# Nanobody mutations against MepS

The target is murein DD-endopeptidase MepS/murein LD-carboxypeptidase.

Target sequence: MKPRLSHALLFVPFLLLAGCSSSSKPHKTAAQSSHSTIDGGSDDLIPVIAALHDQMHSWEGTPYEWGGTEQSGVDCSGFVWRTLKDRFNLPMERITTRELLHMGERVSPRQLRPGDLVFFRIKGGMHVGFYDTDRNFLHASTSQGVMRSSLDNPYWQSVFYQARRLPKEYNAQITMNNDNLHLAKNR

Starting nanobody, numbered sequentially along the chain: QVQLQESGGGLVQAGGSLRLSCAASGRLFFIYSLGWYRQAPGKERELVATISLGGITNYADSVRGRFTIARDNAKNTVYLQMNSLNPEDTAVYYCNARLKIYGEPQPKDYWGQGTQVTVSS

Here is the predicted structure of the unmutated complex.
Amino acid sequence: MKPRLSHALLFVPFLLLAGCSSSSKPHKTAAQSSHSTIDGGSDDLIPVIAALHDQMHSWEGTPYEWGGTEQSGVDCSGFVWRTLKDRFNLPMERITTRELLHMGERVSPRQLRPGDLVFFRIKGGMHVGFYDTDRNFLHASTSQGVMRSSLDNPYWQSVFYQARRLPKEYNAQITMNNDNLHLAKNR
Amino acid sequence: QVQLQESGGGLVQAGGSLRLSCAASGRLFFIYSLGWYRQAPGKERELVATISLGGITNYADSVRGRFTIARDNAKNTVYLQMNSLNPEDTAVYYCNARLKIYGEPQPKDYWGQGTQVTVSS
């Protein structure tokens, strides 16, 4: 599911003299599958929140599959890696939960912010997701697939292990669905 | 893309220590695997140490226990602490940054220009 842009407006450069706007990048189909990439920054969390929301819109309900990285089946680190690759534009190969656990810096659970990684020691090993807002996190659940869960749930509290904040620059370029562009762009 | 500049080389007596630094410029330093390689006169370039984007280190047997690789993503820098140096450690030391990009068959490799380390007996 790669972003696409349209060039249909190339022949309207003189409409730009009349206060053109839009336009961004070529995309293929009618609006609904379009994506745009913007420049972000480590302190601007609005684009991070929007990107995570858009990722959930696309992936929620995807079934769990050990080793999976696709919307036909995905595991916990696969979902995190796809989000980093597709939304945060980090082009590295597939990474594991163990590798993710050593990235960035440890953060206090009381200072979590959108985009932080949260780790849990569950049956079968280490589990990982993205902190969102309101003490919720996004992950591929082994039993329910891709979903949002709460850090206030007693089970998730009992298995919570550690949180980590990715190094700066992780959110330097963020890809979102086009209908969220106005929420993420600064004037 | 990524440009690497080593520093910290020089002349040292056997048993001594040196710390090499490699400053990187460019985007997304933290997703690269980093390494130090060396080439002595008349020899092939050989691996000395690597550190993955997840902080996992690997060392050549000849330096294990004497050398330590570390990375500082906030400063875009990788270090090689070299202790208990012996004359066989004499070489040009090169910094490396490598990125395996999903969907591409060849990794991106970037190299510094090298810094000379000479260990006198």

Every structure and binding effect described here is a computational prediction, with nothing measured.

## Variant 1

Would you expect K100G with I101A to loosen the nanobody's hold?

Prediction: Yes, greatly. In the starting design, CDR3's Lys100 lies against target Glu93, their backbones hydrogen-bonded, while Ile101 grazes target Pro91 and Glu93. The variant cannot be placed reliably. Glycine can form the same backbone bond, but its flexibility may unsettle the loop.

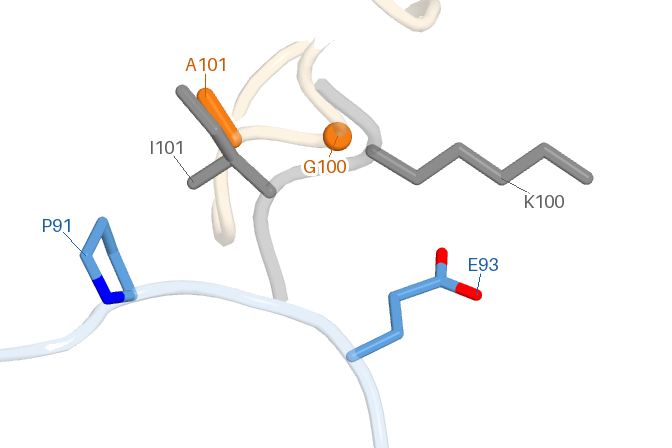
K100G and I101A overlaid on the earlier pose near Pro91 and Glu93, with old side chains gray, new ones orange and target residues blue. Each close-up shows one of several predicted models, with close polar atoms joined by dashes; the text goes by what most predictions agree on, which may be fewer bonds.

## Variant 2

Is the L28T, I101A variant worth pursuing?

Prediction: No, it binds far worse. In CDR1, Thr28 meets target Leu90 as Leu28 did, and Ala101 keeps its marginal contacts, but binder Phe30 loses target Glu169. Reduced hydrophobic bulk may contribute, though these modest contact changes hardly explain the drop.

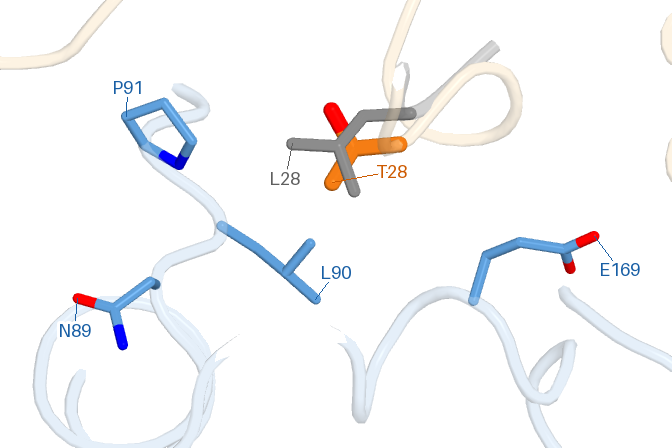
L28T beside target Leu90, Pro91 and Glu169.

## Variant 3

True or false: R27S with G54T favors binding.

Prediction: False, it disfavors binding. CDR1's Arg27 brushed target Glu169 and Gln173, whereas serine makes no lasting contact. In CDR2, Thr54 presses on target Glu99, which glycine only skimmed. The pose shifts and binder Phe30 loses Glu169, perhaps because the branched threonine needs more room.

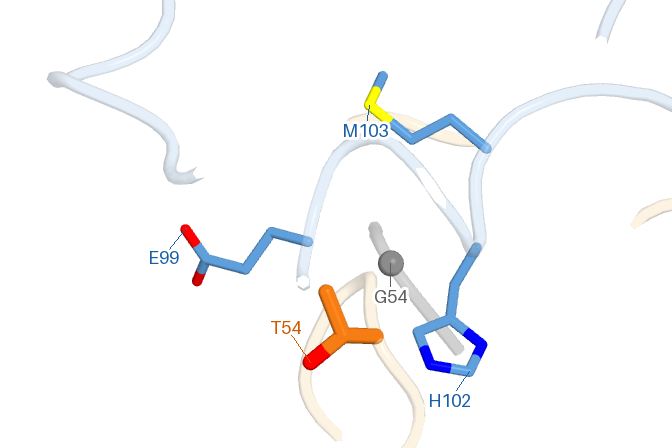
G54T beside target Glu99, His102 and Met103.

## Variant 4

Does G54Q with I101D strengthen, weaken or preserve binding?

Prediction: Weakens it sharply, by this estimate. No dependable pose emerges. Glutamine may crowd the spot where Gly54 skimmed target Glu99, His102 and Met103, and Asp101 could bring negative charge near target Glu93.

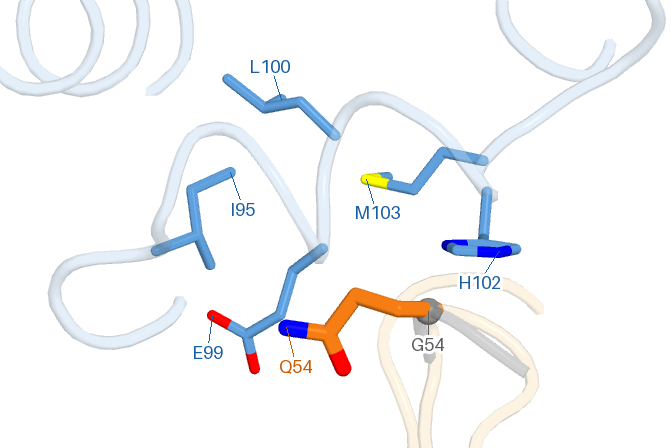
G54Q overlaid on the earlier pose near target Glu99, His102 and Met103.

## Variant 5

Is K100N with Y102I a help, a hindrance or neither?

Prediction: A major hindrance. CDR3's Tyr102 rested against the target's helical Trp81 and Lys85 and shared a backbone hydrogen bond with Pro91. The variant's placement is uncertain. Isoleucine lacks tyrosine's flat ring, and asparagine lacks lysine's reach and charge beside target Glu93, so either could be responsible.

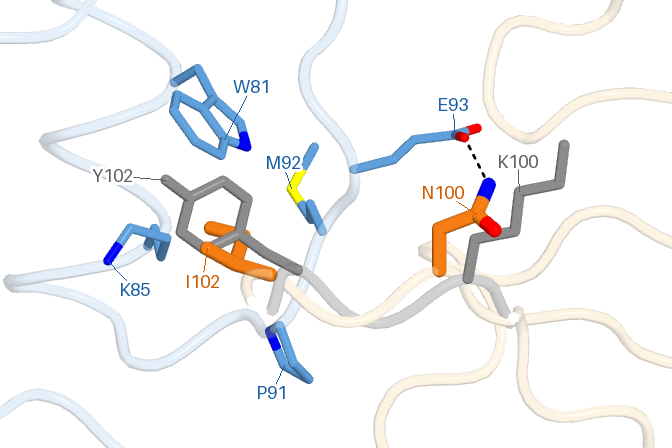
Y102I and K100N near target Trp81, Lys85, Pro91 and Glu93.

## Variant 6

Should you prioritize R27P with Y102R?

Prediction: No, binding falls steeply. The model finds no convincing arrangement. Arg102 would replace the ring on target Trp81 with a positive charge near Lys85, while proline, replacing the lightly engaged Arg27, may distort CDR1.

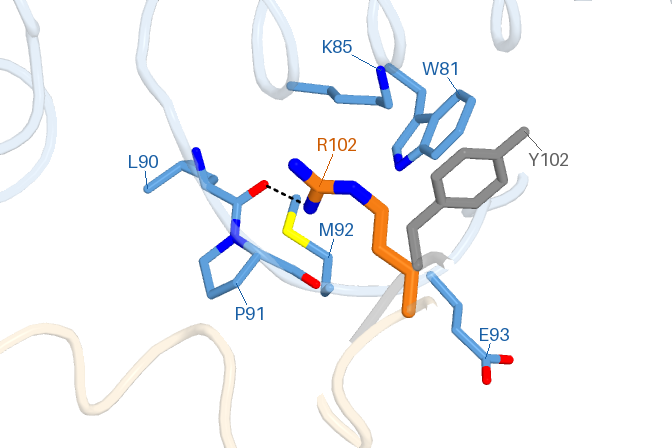
Y102R near target Trp81, Lys85 and Pro91.

## Variant 7

Would you expect L53P with G55R to loosen the hold?

Prediction: No, the pair tightens it. In CDR2, Leu53 lay against target Met92, while Pro53 sits on Met103. Gly55 had no stable partner, but Arg55 hydrogen-bonds to the backbone of target His102. Binder Phe30 also gains target Leu166, and binder Ile56 gains Glu99.

Proline may stiffen the loop while arginine's length lets it reach the helix, though their contributions cannot be separated. This variant becomes the current lead.

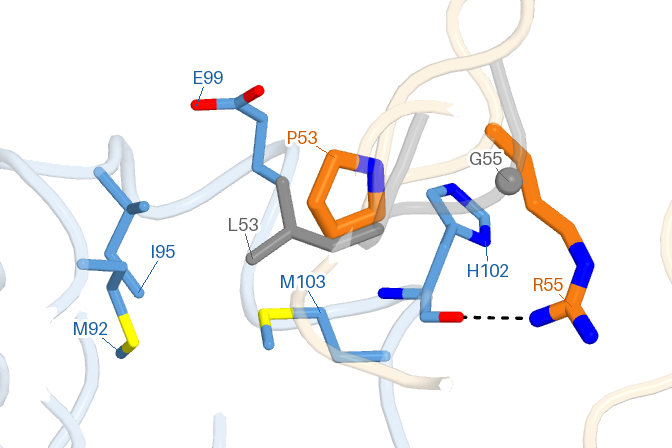
L53P and G55R beside target Met92, His102 and Met103.

## Variant 8

Is the L28F, I56F variant worth pursuing?

Prediction: Yes, it binds better. The current lead's Leu28 contacts target Glu169, and Phe28 spans both Glu169 and Leu90. Phe56 keeps isoleucine's contact with target Glu99 and adds Arg98, while binder Ile31 gains Leu90. The broad rings plausibly cover more surface, including the nonpolar stems of charged side chains. Both mutations join the current lead.

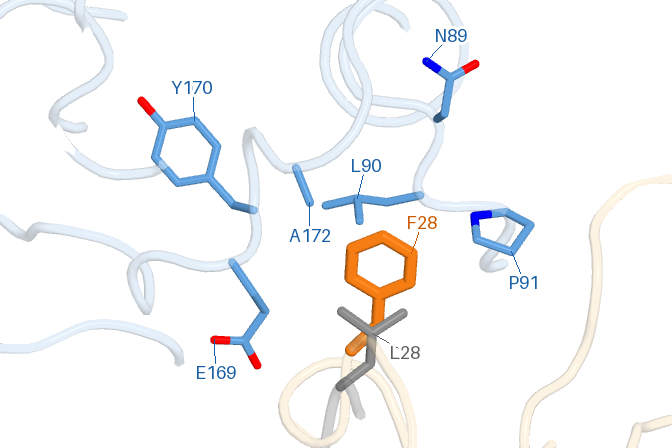
L28F beside target Leu90 and Glu169.

## Variant 9

True or false: R27Y with F30M favors binding.

Prediction: False, it strongly disfavors binding. Binder Arg27 only brushed target Ala172 and Gln173, but Phe30 nestled among Leu90, Met103, Pro167, Glu169 and Tyr170. The variant has no trustworthy pose. Flexible methionine may fill this largely hydrophobic site poorly, although Tyr27 could also be at fault.

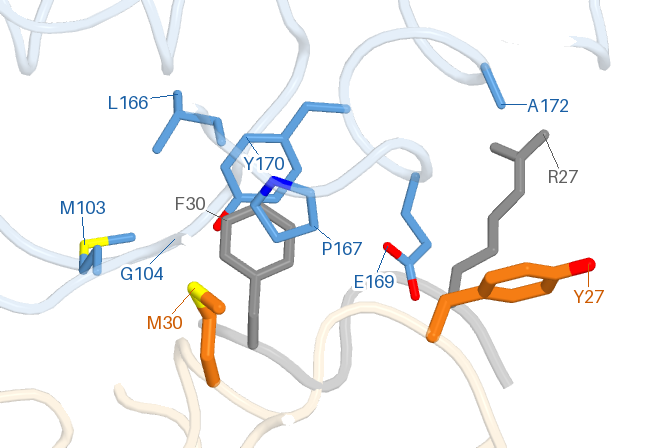
F30M and R27Y near target Met103, Pro167, Tyr170 and Ala172.

## Variant 10

Does I31L with I101A strengthen, weaken or preserve binding?

Prediction: Weakens it, by this estimate. In CDR1, Leu31 retains target Pro91 and Met92 but gives up isoleucine's contact with Leu90. Binder Phe30 loses Leu90 and Tyr170, and binder Arg55 approaches the like-charged target Arg164.

These costs apparently outweigh closer contact of binder Ala101 and Phe28 with Pro91, and a new salt bridge from binder Lys100 to Glu93.

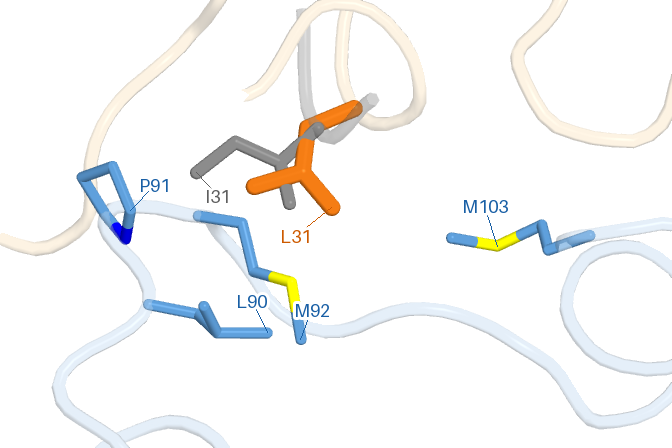
I31L beside target Leu90, Pro91 and Met92.

## Variant 11

Is F30Y with Y102N a help, a hindrance or neither?

Prediction: A severe hindrance. No reliable complex is modelled. Tyr30 would add a hydroxyl to the mostly nonpolar site around target Leu90 and Met103, while Asn102 removes the ring that met Trp81 and Lys85. Either could be costly.

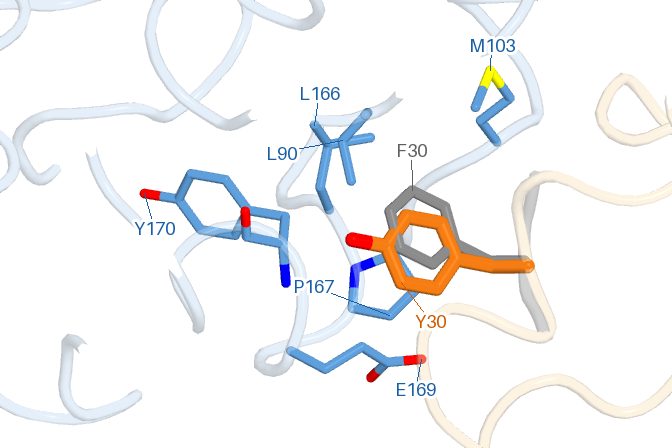
F30Y overlaid on the earlier pose near target Leu90, Met103, Pro167 and Tyr170.

## Variant 12

Should you prioritize F28Y with I31V?

Prediction: There is no particular reason to, as binding is about unchanged. Tyr28 keeps target Leu90 and Glu169 and adds Pro91, while the shorter Val31 loses Leu90 and Pro91, keeping Met92. Binder Leu99 gains Pro91, but binder Tyr102 loses its backbone bond there. Gains and losses seem to cancel, and the current lead stays.

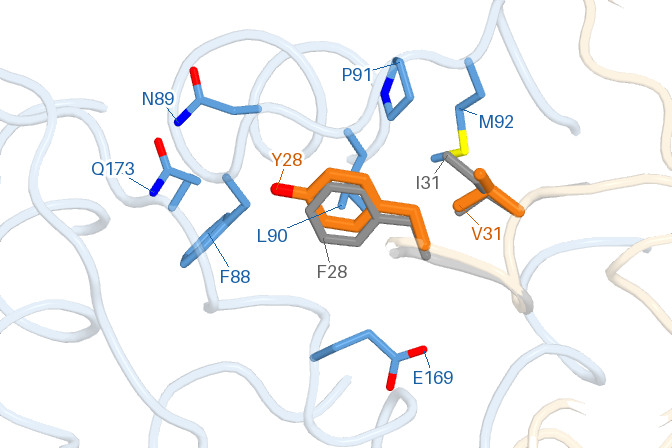
F28Y and I31V beside target Leu90, Pro91, Met92 and Glu169.

## Variant 13

Would you expect P53I with L99R to loosen the hold?

Prediction: Yes, drastically. Binder Pro53 sat on target Met103, and CDR3's Leu99 on Met92. The variant's position is unresolved. Isoleucine removes proline's backbone constraint, and arginine brings charge to a hydrophobic contact, both plausible liabilities.

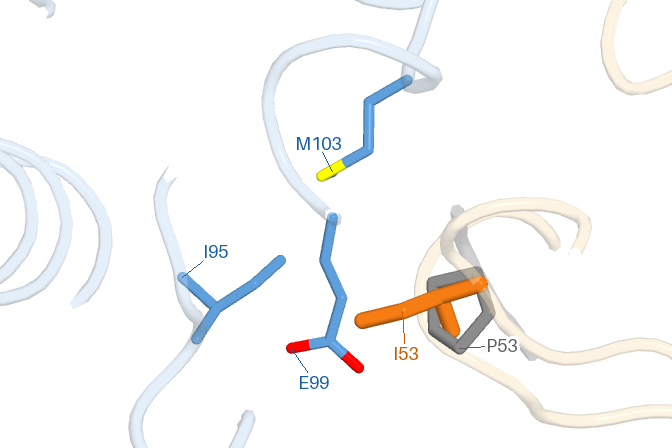
P53I near target Ile95, Glu99 and Met103.

## Variant 14

Is the F28W, F56L variant worth pursuing?

Prediction: Yes, it binds better. Trp28 keeps target Leu90 and Glu169, extends to Asn89, Pro91 and Gln173, and hydrogen-bonds with Glu169 through both its backbone and its side chain. Leu56 lets go of target Arg98 and only skims Glu99, while binder Ile31 loses Leu90.

Tryptophan's larger ring and its NH donor are the likelier source of the gain, though F28W is never tested alone. Both mutations enter the current lead.

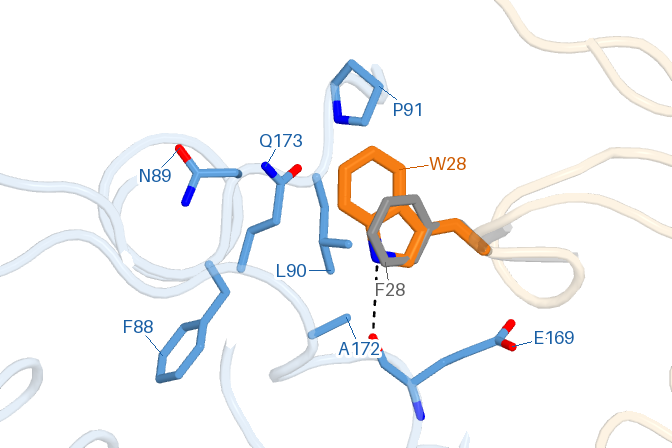
F28W beside target Asn89, Leu90, Pro91, Glu169 and Gln173.

## Variant 15

True or false: L56G with L99V favors binding.

Prediction: False, it heavily disfavors binding. Gly56 loses leucine's faint contact with target Glu99, while Val99 still meets Met92. The larger change is in CDR1, where Trp28 loses its packing and hydrogen bonds with target Glu169 and picks up Phe88. Binder Arg27's new bonds to the backbones of target Phe88 and Tyr170 apparently fail to compensate. The contacts do not reveal which mutation causes this rearrangement.

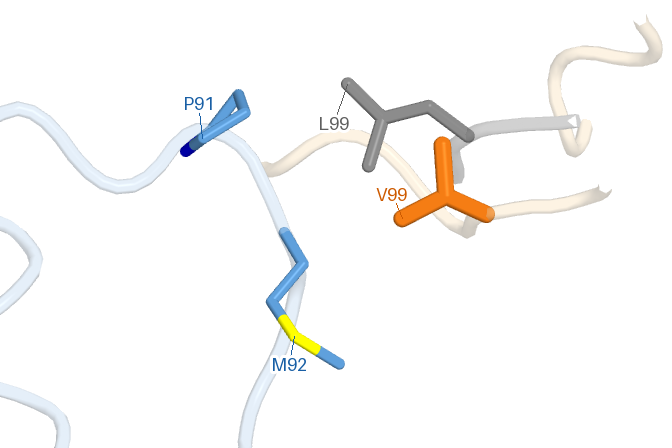
L99V beside target Pro91 and Met92.

## What the target wants

Variant 14 is the best overall. It carries L28W, L53P, G55R and I56L, has a confidently modelled interface, and is predicted to bind far better than the starting design.

Final sequence: QVQLQESGGGLVQAGGSLRLSCAASGRWFFIYSLGWYRQAPGKERELVATISPGRLTNYADSVRGRFTIARDNAKNTVYLQMNSLNPEDTAVYYCNARLKIYGEPQPKDYWGQGTQVTVSS

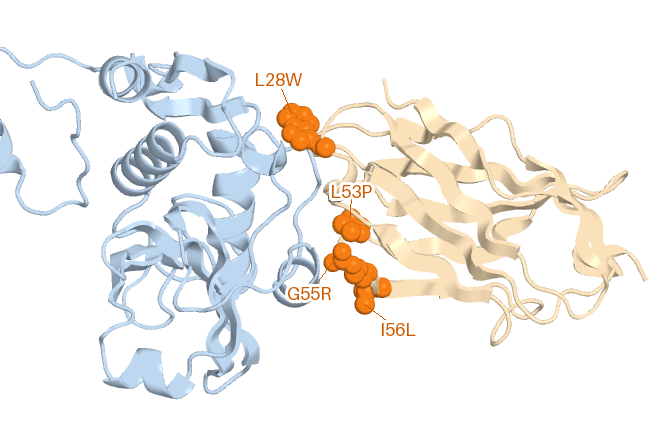
The final complex, with the target pale blue, the binder pale orange and side chains that differ from the start as orange spheres.

In CDR1, the predictions favor a large aromatic at position 28, particularly tryptophan, spanning target Leu90, Pro91 and Glu169. They favor keeping Phe30 among target Leu90, Met103, Pro167 and Tyr170, and a branched hydrophobic residue at 31 beside Met92.

In CDR2, they favor Pro53 against target Met103, a compact Gly54 by Glu99, and Arg55, which in the final model bonds to the His102 backbone and forms a salt bridge with Glu105. Position 56 accommodates several bulky hydrophobic residues.

In CDR3, they favor the original residues: Leu99 on target Met92, Lys100 along Glu93, Ile101 beside them, and Tyr102's ring against Trp81 and Lys85.

The predictions discourage replacing Phe30 or Tyr102, enlarging Gly54, shrinking or charging residues 99 and 101, and pulling CDR1 away from target Glu169. Because every variant pairs mutations, these preferences for individual positions remain inferences.